Mutating a 94-residue minibinder against acyloxyacyl hydrolase

The target is acyloxyacyl hydrolase from the Chlorobium/Pelodictyon group.

Target sequence: MKTTHTPFKAGILALITALCMLPLQAEAATSDWLHEARVGILAHDTDINLWGAVPSEQGVDFNAELIFTPEWEFWGGSARPNVGLSLNSSGDTSHIYGGGLWEYQWKNGVFFDAGVGLSANNESGKDLGSAVLLRLALEVGYNLSECNRMSLMMDHISNANTADPNPGIDNIGIRFGHLF

Starting binder sequence: GPLSPRERRRERAENRTPEEDEAGLLFALIIILAFRLMFMIVDDEKDDEEFEEISEITLDLTKKLAKLNPKAGAEALAILIALKKRQEARKARR

Structure prediction before any mutation:
């Protein structure tokens, strides 16, 4: 039943709408609500992630993410809300996601991120057991300048054993970020 | 004038002591290991020996963090305890 399992389409529309609205705002006004934007390319459904999924889907994912200005400081780092999407090049699983992203920054220019959130997928690949999934992300990166950075990101999506089957998808790739 | 978000992030990092930088590394390592433990639980992995090994390493790091930042160490310990409790419940259902 498509209407009961289309949170992915609604979320994609919302994220695309937000991205399209960026050119309509002055650059200074953007920094009032947007902390960072990242784009990247991920190897899709790989077995080289920490979580060891068995690959059965193909292609690469084109990833985009927005990280918003609200900030909660703890453990020496900062947590911020995020939303993002990954679109699979082969027509397999694509998804949108949202949650929180915690980041710690070292003096030498290295940073580390950990993310937790929810994912809504298009159900176009293997049976993930649910249209809504848990997302975990780990990322390590380097500041190339005061506003530009690059990073290696891994994420995992699965239904956390709330349904069968639960094969999960693990992705890994490179992202570039711009701080506003 | 007031610092931009980028300038505040840079200044925060530059003003850290060596002890605070060590705490940051411990945070990162603990989070990585806790995510691995959480993944083992939620995806129902069978390797209970690996879970215990990672739990012991996580505990050792948590003790080191507690010496540098007792509040953060207590919070990390609470997370580890919660993960170990969920693992025991999962084992009992098997």
């Amino acid at each position: 039943m498509k209407t009961t399992h289309t949170p992915f389409k609604a979320g994609i529309l919302a994220l695309i709408t937000a991205l399209c609205m960026l050119p309509l705002q002055a650059e200074a006004a953007t920094s009032d609500w947007l902390h960072e934007a990242r784009v990247g390319i991920l190897a899709h459904d790989t077995d080289i992630n920490l979580w060891g999924a068995v690959p059965s889907e193909q292609g690469v994912d084109f990833n985009a993410e927005l990280i918003f200005t609200p900030e909660w400081e703890f453990w020496g780092g900062s947590a911020r809300p995020n939303v993002g999407l990954s679109l699979n090049s082969s027509g397999d699983t694509s998804h949108i996601y949202g949650g929180g992203l915690w980041e710690y920054q070292w003096k030498n220019g290295v940073f580390f991120d950990a993310g937790v959130g929810l994912s809504a997928n298009n159900e176009s690949g293997k049976d993930l057991g649910s249209a809504v999934l848990l997302r975990l992300a780990l990322e390590v990166g380097y500041n190339l300048s005061e506003c530009n950075r690059m990073s290696l990101m891994m994420d995992h999506i699965s239904n956390a054993n709330t349904a069968d089957p639960n094969p999960g998808i693990d992705n890994i790739g490179i992202r570039f970020g711009h701080l506003f | 004038g007031p610092l931009s978000p980028r300038e505040r992030r840079r200044e925060r990092a530059e003003n850290r002591t060596p002890e605070e930088d060590e705490a940051g590394l411990l945070f990162a390592l603990i989070i990585i290991l806790a995510f691995r433990l959480m993944f083992m639980i939620v995806d129902d992995e069978k390797d209970d020996e690996e879970f215990e090994e990672i739990s012991e390493i996580t505990l050792d790091l948590t003790k080191k963090l507690a010496k540098l930042n007792p509040k953060a160490g207590a919070e990390a310990l609470a997370i580890l305890i919660a993960l170990k409790k969920r693992q025991e419940a999962r084992k009992a259902r098997r």

All structures and binding effects described here are computed, not measured.

Trial 1 makes the mutation Arg9→Ala in helix 1 of the binder, and predicted affinity is roughly maintained. The arginine hydrogen-bonds to target Gln105 and rests against Leu179, but also lies near the target's positive Arg149. Alanine only grazes Gln105, so relief from repulsion may offset the lost contacts. The starting design remains the baseline.

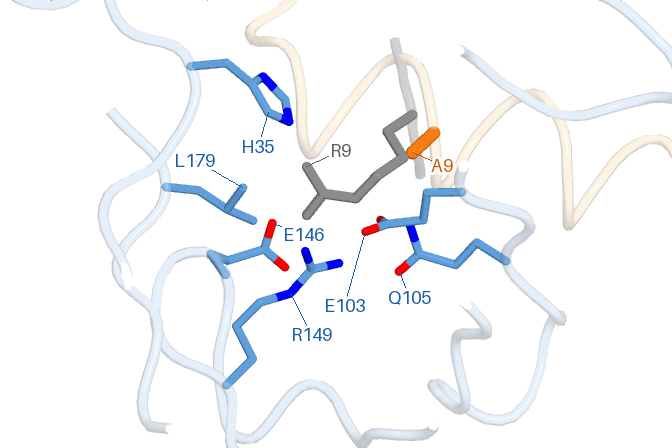
Arg9→Ala near target Gln105, Arg149 and Leu179, with the old side chain gray, the new one orange and target residues blue. Dashes in these pictures mark polar contacts in a single prediction; a bond that most other predictions lack is treated as absent in the text.

In trial 2, Phe39→Val makes predicted binding much stronger. Both side chains reach from helix 2 to target Trp51 and His156. With valine, binder Phe35 also meets Trp51, while binder Val42 loses one hydrogen bond to target Asn161. The smaller residue may fit better, though the contacts hardly explain so large a gain. This variant becomes the baseline.

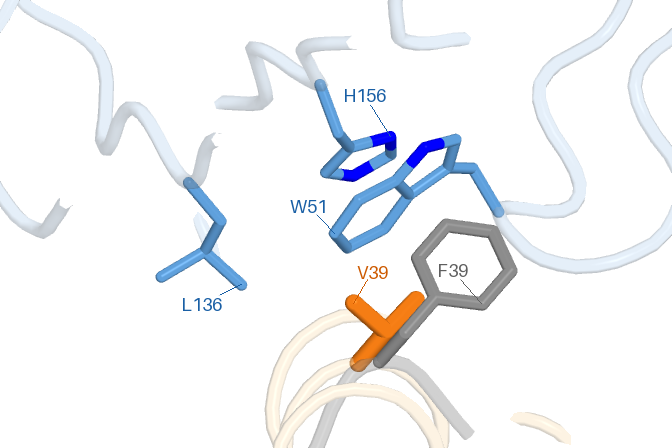
Phe39→Val beside target Trp51, Leu136 and His156.

Trial 3 combines Arg12→Lys, Phe35→Gly and Ala72→Ile, and modelled binding afterward is weaker. Glycine gives up the ring's broad hydrophobic contact with target residues including Ala114, Val116, Leu136 and Leu138. Lys12 keeps the salt bridge to target Glu73 but not Glu71, and Ile72 settles against target Trp75. Losing the ring is a plausible cause, but it is not tested alone. The baseline stands.

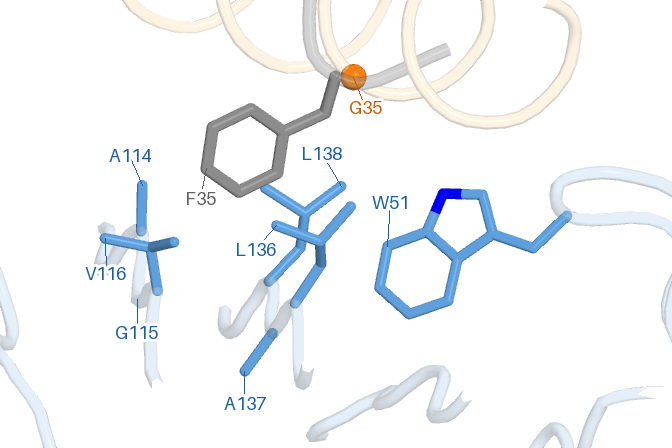
Phe35→Gly among target Trp51, Ala114, Val116, Leu136 and Leu138.

Under Gly24→Arg, Phe35→Leu and Val39→Met in trial 4, predicted affinity goes down sharply. No reliable bound structure emerges, so the new contacts are unknown. In the baseline, Gly24 brushes target Tyr104 and Trp106, where arginine might lack room, but either of the other mutations could also disturb packing. None is kept.

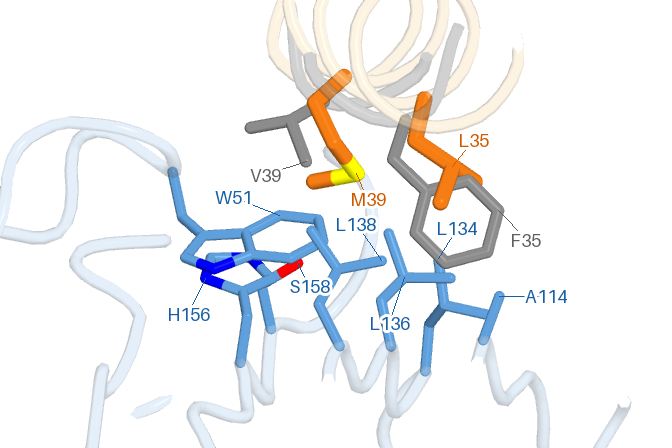
Phe35→Leu and Val39→Met with target Trp51, Leu136, Leu138 and His156.

Trial 5 introduces Arg36→Trp, and computed affinity worsens greatly. The arginine, in helix 2, lies along target Leu50 and hydrogen-bonds to its backbone. Tryptophan leans on target Trp51 instead, and binder Phe35 loses contact with that residue. The bulky ring probably costs a useful hydrogen bond and unsettles its neighbours. The baseline is unchanged.

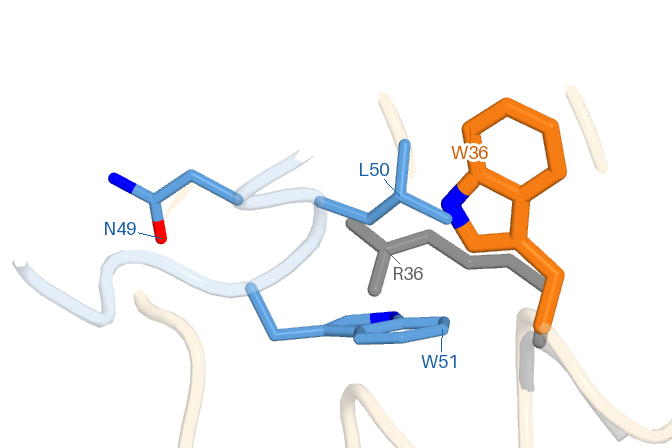
Arg36→Trp next to target Asn49, Leu50 and Trp51.

In trial 6, Arg9→Tyr makes predicted binding stronger. In this baseline the arginine only rests on target Leu179, whereas tyrosine sits against target His35, Glu103 and Gln105 and hydrogen-bonds to Glu103. Since alanine also removes the charge but brings no gain, these new contacts are the likelier explanation. Tyr9 joins Val39 in the baseline.

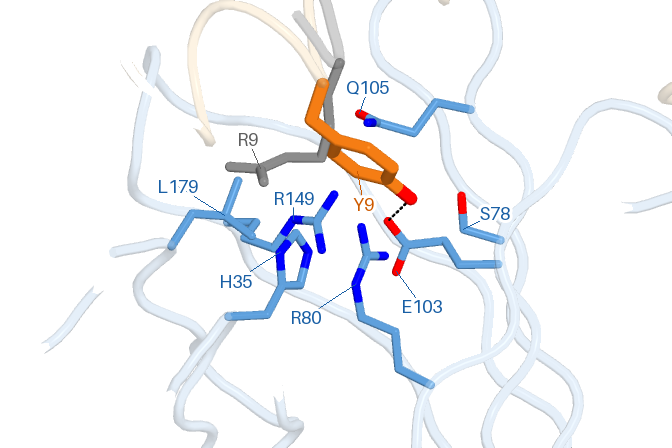
Arg9→Tyr among target His35, Glu103, Gln105 and Leu179.

Expected binding after Glu14→Tyr, in trial 7, is about the same. Either side chain at this helix 1 position only skims target Lys107, which suggests that a ring has little to engage here. The mutation is not carried forward.

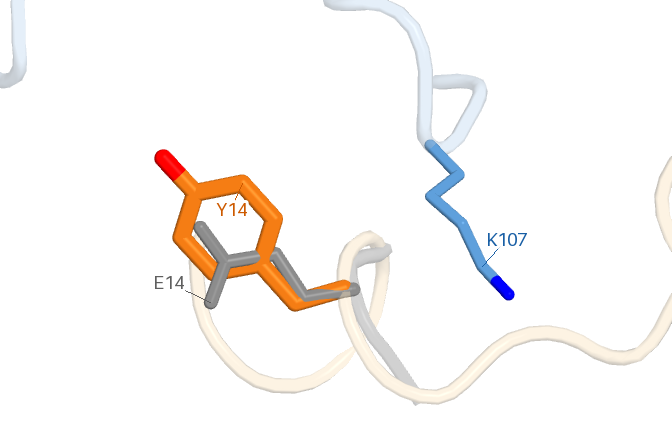
Glu14→Tyr near target Lys107.

Under Tyr9→Arg, Asp21→Glu and Val39→Phe in trial 8, modelled affinity goes down steeply. Arg9 forfeits the hydrogen bond to target Glu103 and sits near target Arg149 again, while Phe39 returns its bulk to target Trp51 and His156. Glu21 keeps the contacts with target Trp106 and adds others with Lys107. Undoing two favorable mutations probably accounts for the drop, and the baseline is retained.

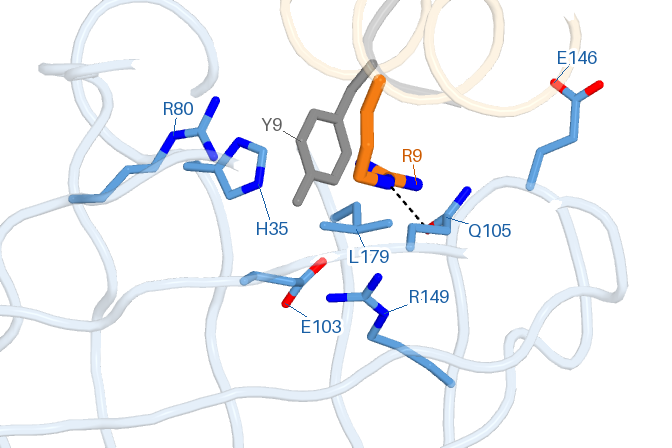
Tyr9→Arg with target His35, Glu103, Gln105, Arg149 and Leu179.

Trial 9 brings together Arg16→Val, Ala28→Glu and Val42→Leu, and predicted affinity worsens greatly. The complex cannot be modelled with confidence, so only the old contacts offer clues. Valine cannot reproduce the side-chain hydrogen bonds from loop residue Arg16 to target Tyr104 and the backbones of Gly76 and Gln105. Glu28 would bring a charge against target Trp106 and Phe112, and Leu42 adds bulk beside target Ala160. Any of these could contribute, and all are dropped.

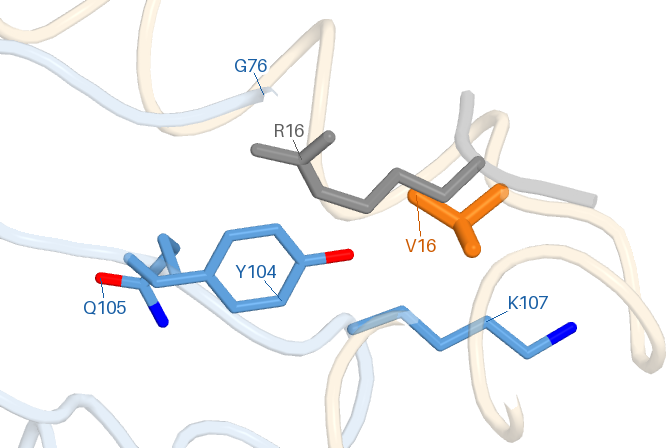
Arg16→Val with target Gly76, Tyr104, Gln105 and Lys107.

In trial 10, Asp43→Tyr makes computed binding weaker. The aspartate, in helix 2, hydrogen-bonds to target His156, Ser158 and Asn166. Tyrosine trades these bonds for packing around target Gly52, His156, Asn166 and Pro167 and a hydrogen bond to the Pro167 backbone. Binder Val42 also loses its backbone bond to target Asn161. This polar site seems to suit a compact acceptor, and the baseline keeps Asp43.

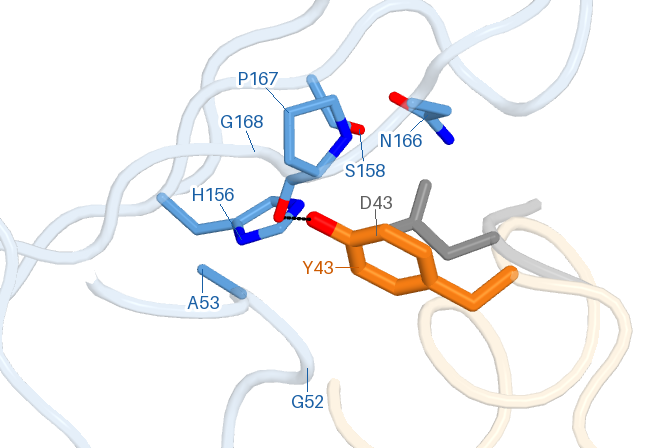
Asp43→Tyr beside target His156, Ser158, Asn166 and Pro167.

Trial 11 combines Ile31→Leu, Arg36→Asn and Asp43→Tyr, after which predicted binding is weaker. Like isoleucine, Leu31 contacts target Trp75, Trp102 and Phe112. Asn36 leaves target Leu50 to hydrogen-bond with Trp51, and Tyr43 again gives up the aspartate's network. Tyr43 is unfavorable alone and may suffice to explain the result. The baseline does not change.

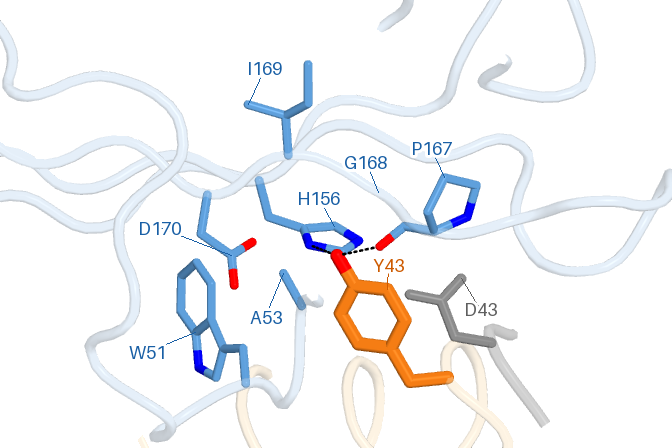
Asp43→Tyr among target Trp51, Ala53, His156, Pro167 and Gly168.

Under Ile32→Val in trial 12, expected affinity holds roughly steady. Both helix 2 side chains contact target Phe112 and Leu138, so this hydrophobic patch appears to tolerate one carbon fewer. Ile32 stays in the baseline.

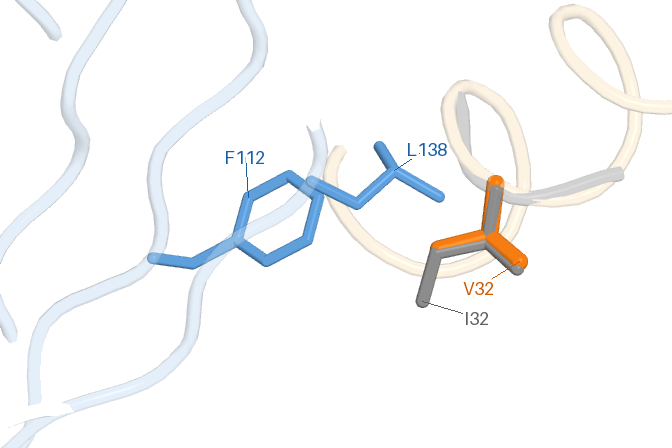
Ile32→Val against target Phe112 and Leu138.

Trial 13 introduces Ala28→Ile, Val39→Phe and Asp43→Gly, and modelled affinity worsens by a wide margin. Ile28 adds target Trp102 and Tyr104 to alanine's contacts with Trp106 and Phe112. However, Phe39 restores the less favorable ring beside target Trp51, Gly43 loses the aspartate's hydrogen bonds, and binder Arg6 loses its salt bridge to target Glu27. Positions 39 and 43 could explain the decline, leaving the effect of Ile28 unresolved. None is adopted.

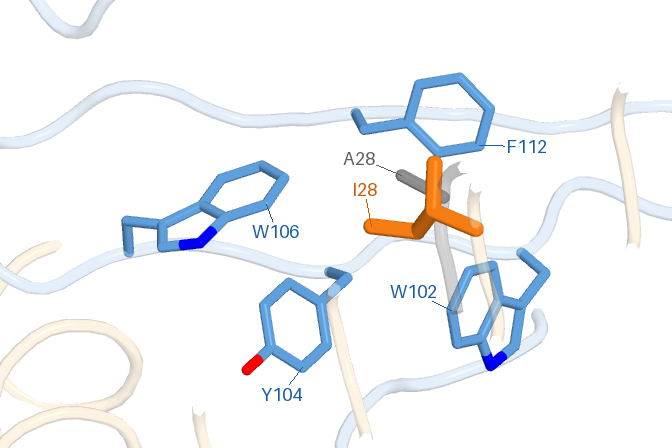
Ala28→Ile among target Trp102, Tyr104, Trp106 and Phe112.

In trial 14, Ile79→Arg makes little difference to predicted binding. The isoleucine reaches from helix 4 to target Trp75, while arginine finds no lasting contact. Other binder residues also cover Trp75, which may make this contact dispensable. The baseline keeps Ile79.

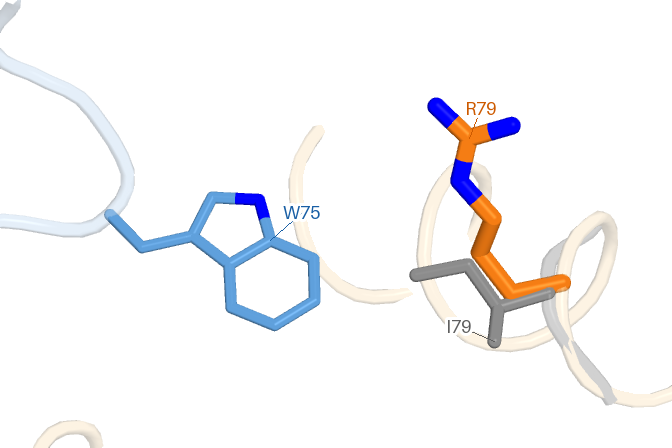
Ile79→Arg near target Trp75.

Computed binding after Asp21→Glu, Phe27→Ile and Arg36→Lys, in trial 15, is stronger. All three lie in helix 2. The longer Glu21 keeps its hold on target Trp106 and also reaches Lys107, hydrogen-bonding to its backbone. Ile27 stays on target Trp75 and exchanges Tyr104 for Trp102, while Lys36 preserves arginine's contacts with target Leu50. No trial isolates any of these mutations, so the gain belongs to the set, which enters the baseline.

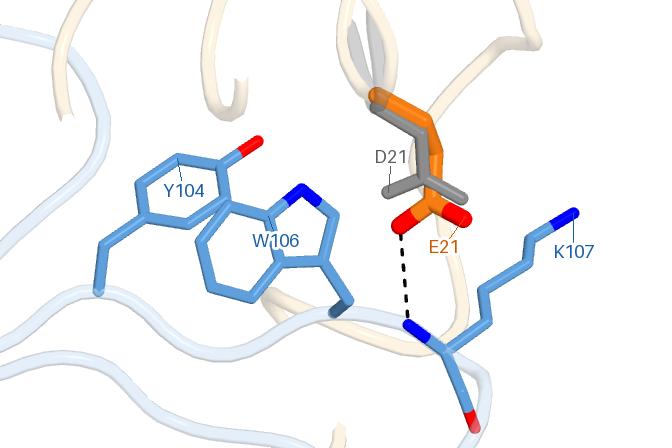
Asp21→Glu beside target Tyr104, Trp106 and Lys107.

The best design overall carries Arg9→Tyr, Asp21→Glu, Phe27→Ile, Arg36→Lys and Phe39→Val. It is predicted to bind far more strongly than the start, with a confidently modelled interface.

Final binder sequence: GPLSPRERYRERAENRTPEEEEAGLLIALIIILAFKLMVMIVDDEKDDEEFEEISEITLDLTKKLAKLNPKAGAEALAILIALKKRQEARKARR

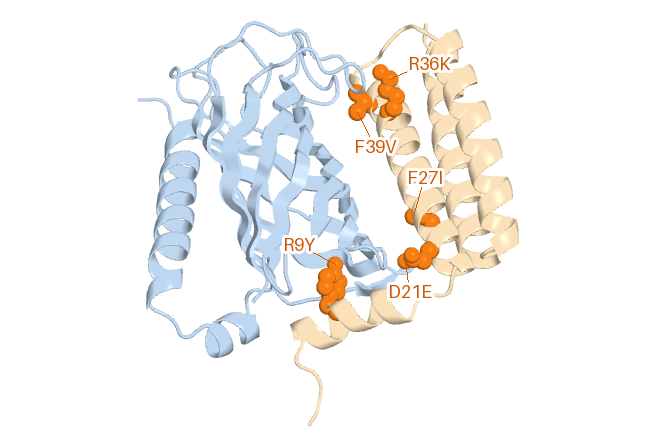
The whole final complex, with the target pale blue, the binder pale orange and side chains that differ from the start as orange spheres.

The predictions favor a binder whose helix 2 lays a hydrophobic face across the target's strands. Binder Ile27, Ala28, Ile31 and Ile32 meet a largely aromatic patch, with valine also acceptable at 32, and Phe35 spreads over the adjoining aliphatic surface. Size matters at position 39, where valine fares far better than phenylalanine.

Around this face, the predictions favor well-placed polar groups on the binder: tyrosine at 9 for target Glu103, arginine or lysine at 36 for the target's Leu50 backbone, and aspartate at 43 for target His156, Ser158 and Asn166. Binder Arg12, Arg16 and Glu21 add salt bridges or hydrogen bonds, although their separate contributions are untested. The clearest things to avoid are phenylalanine at 39, tryptophan at 36 and tyrosine at 43. With less certainty, since they occur only in combinations, the predictions also disfavor shrinking Phe35, replacing Arg16, and placing a charge at 24 or 28.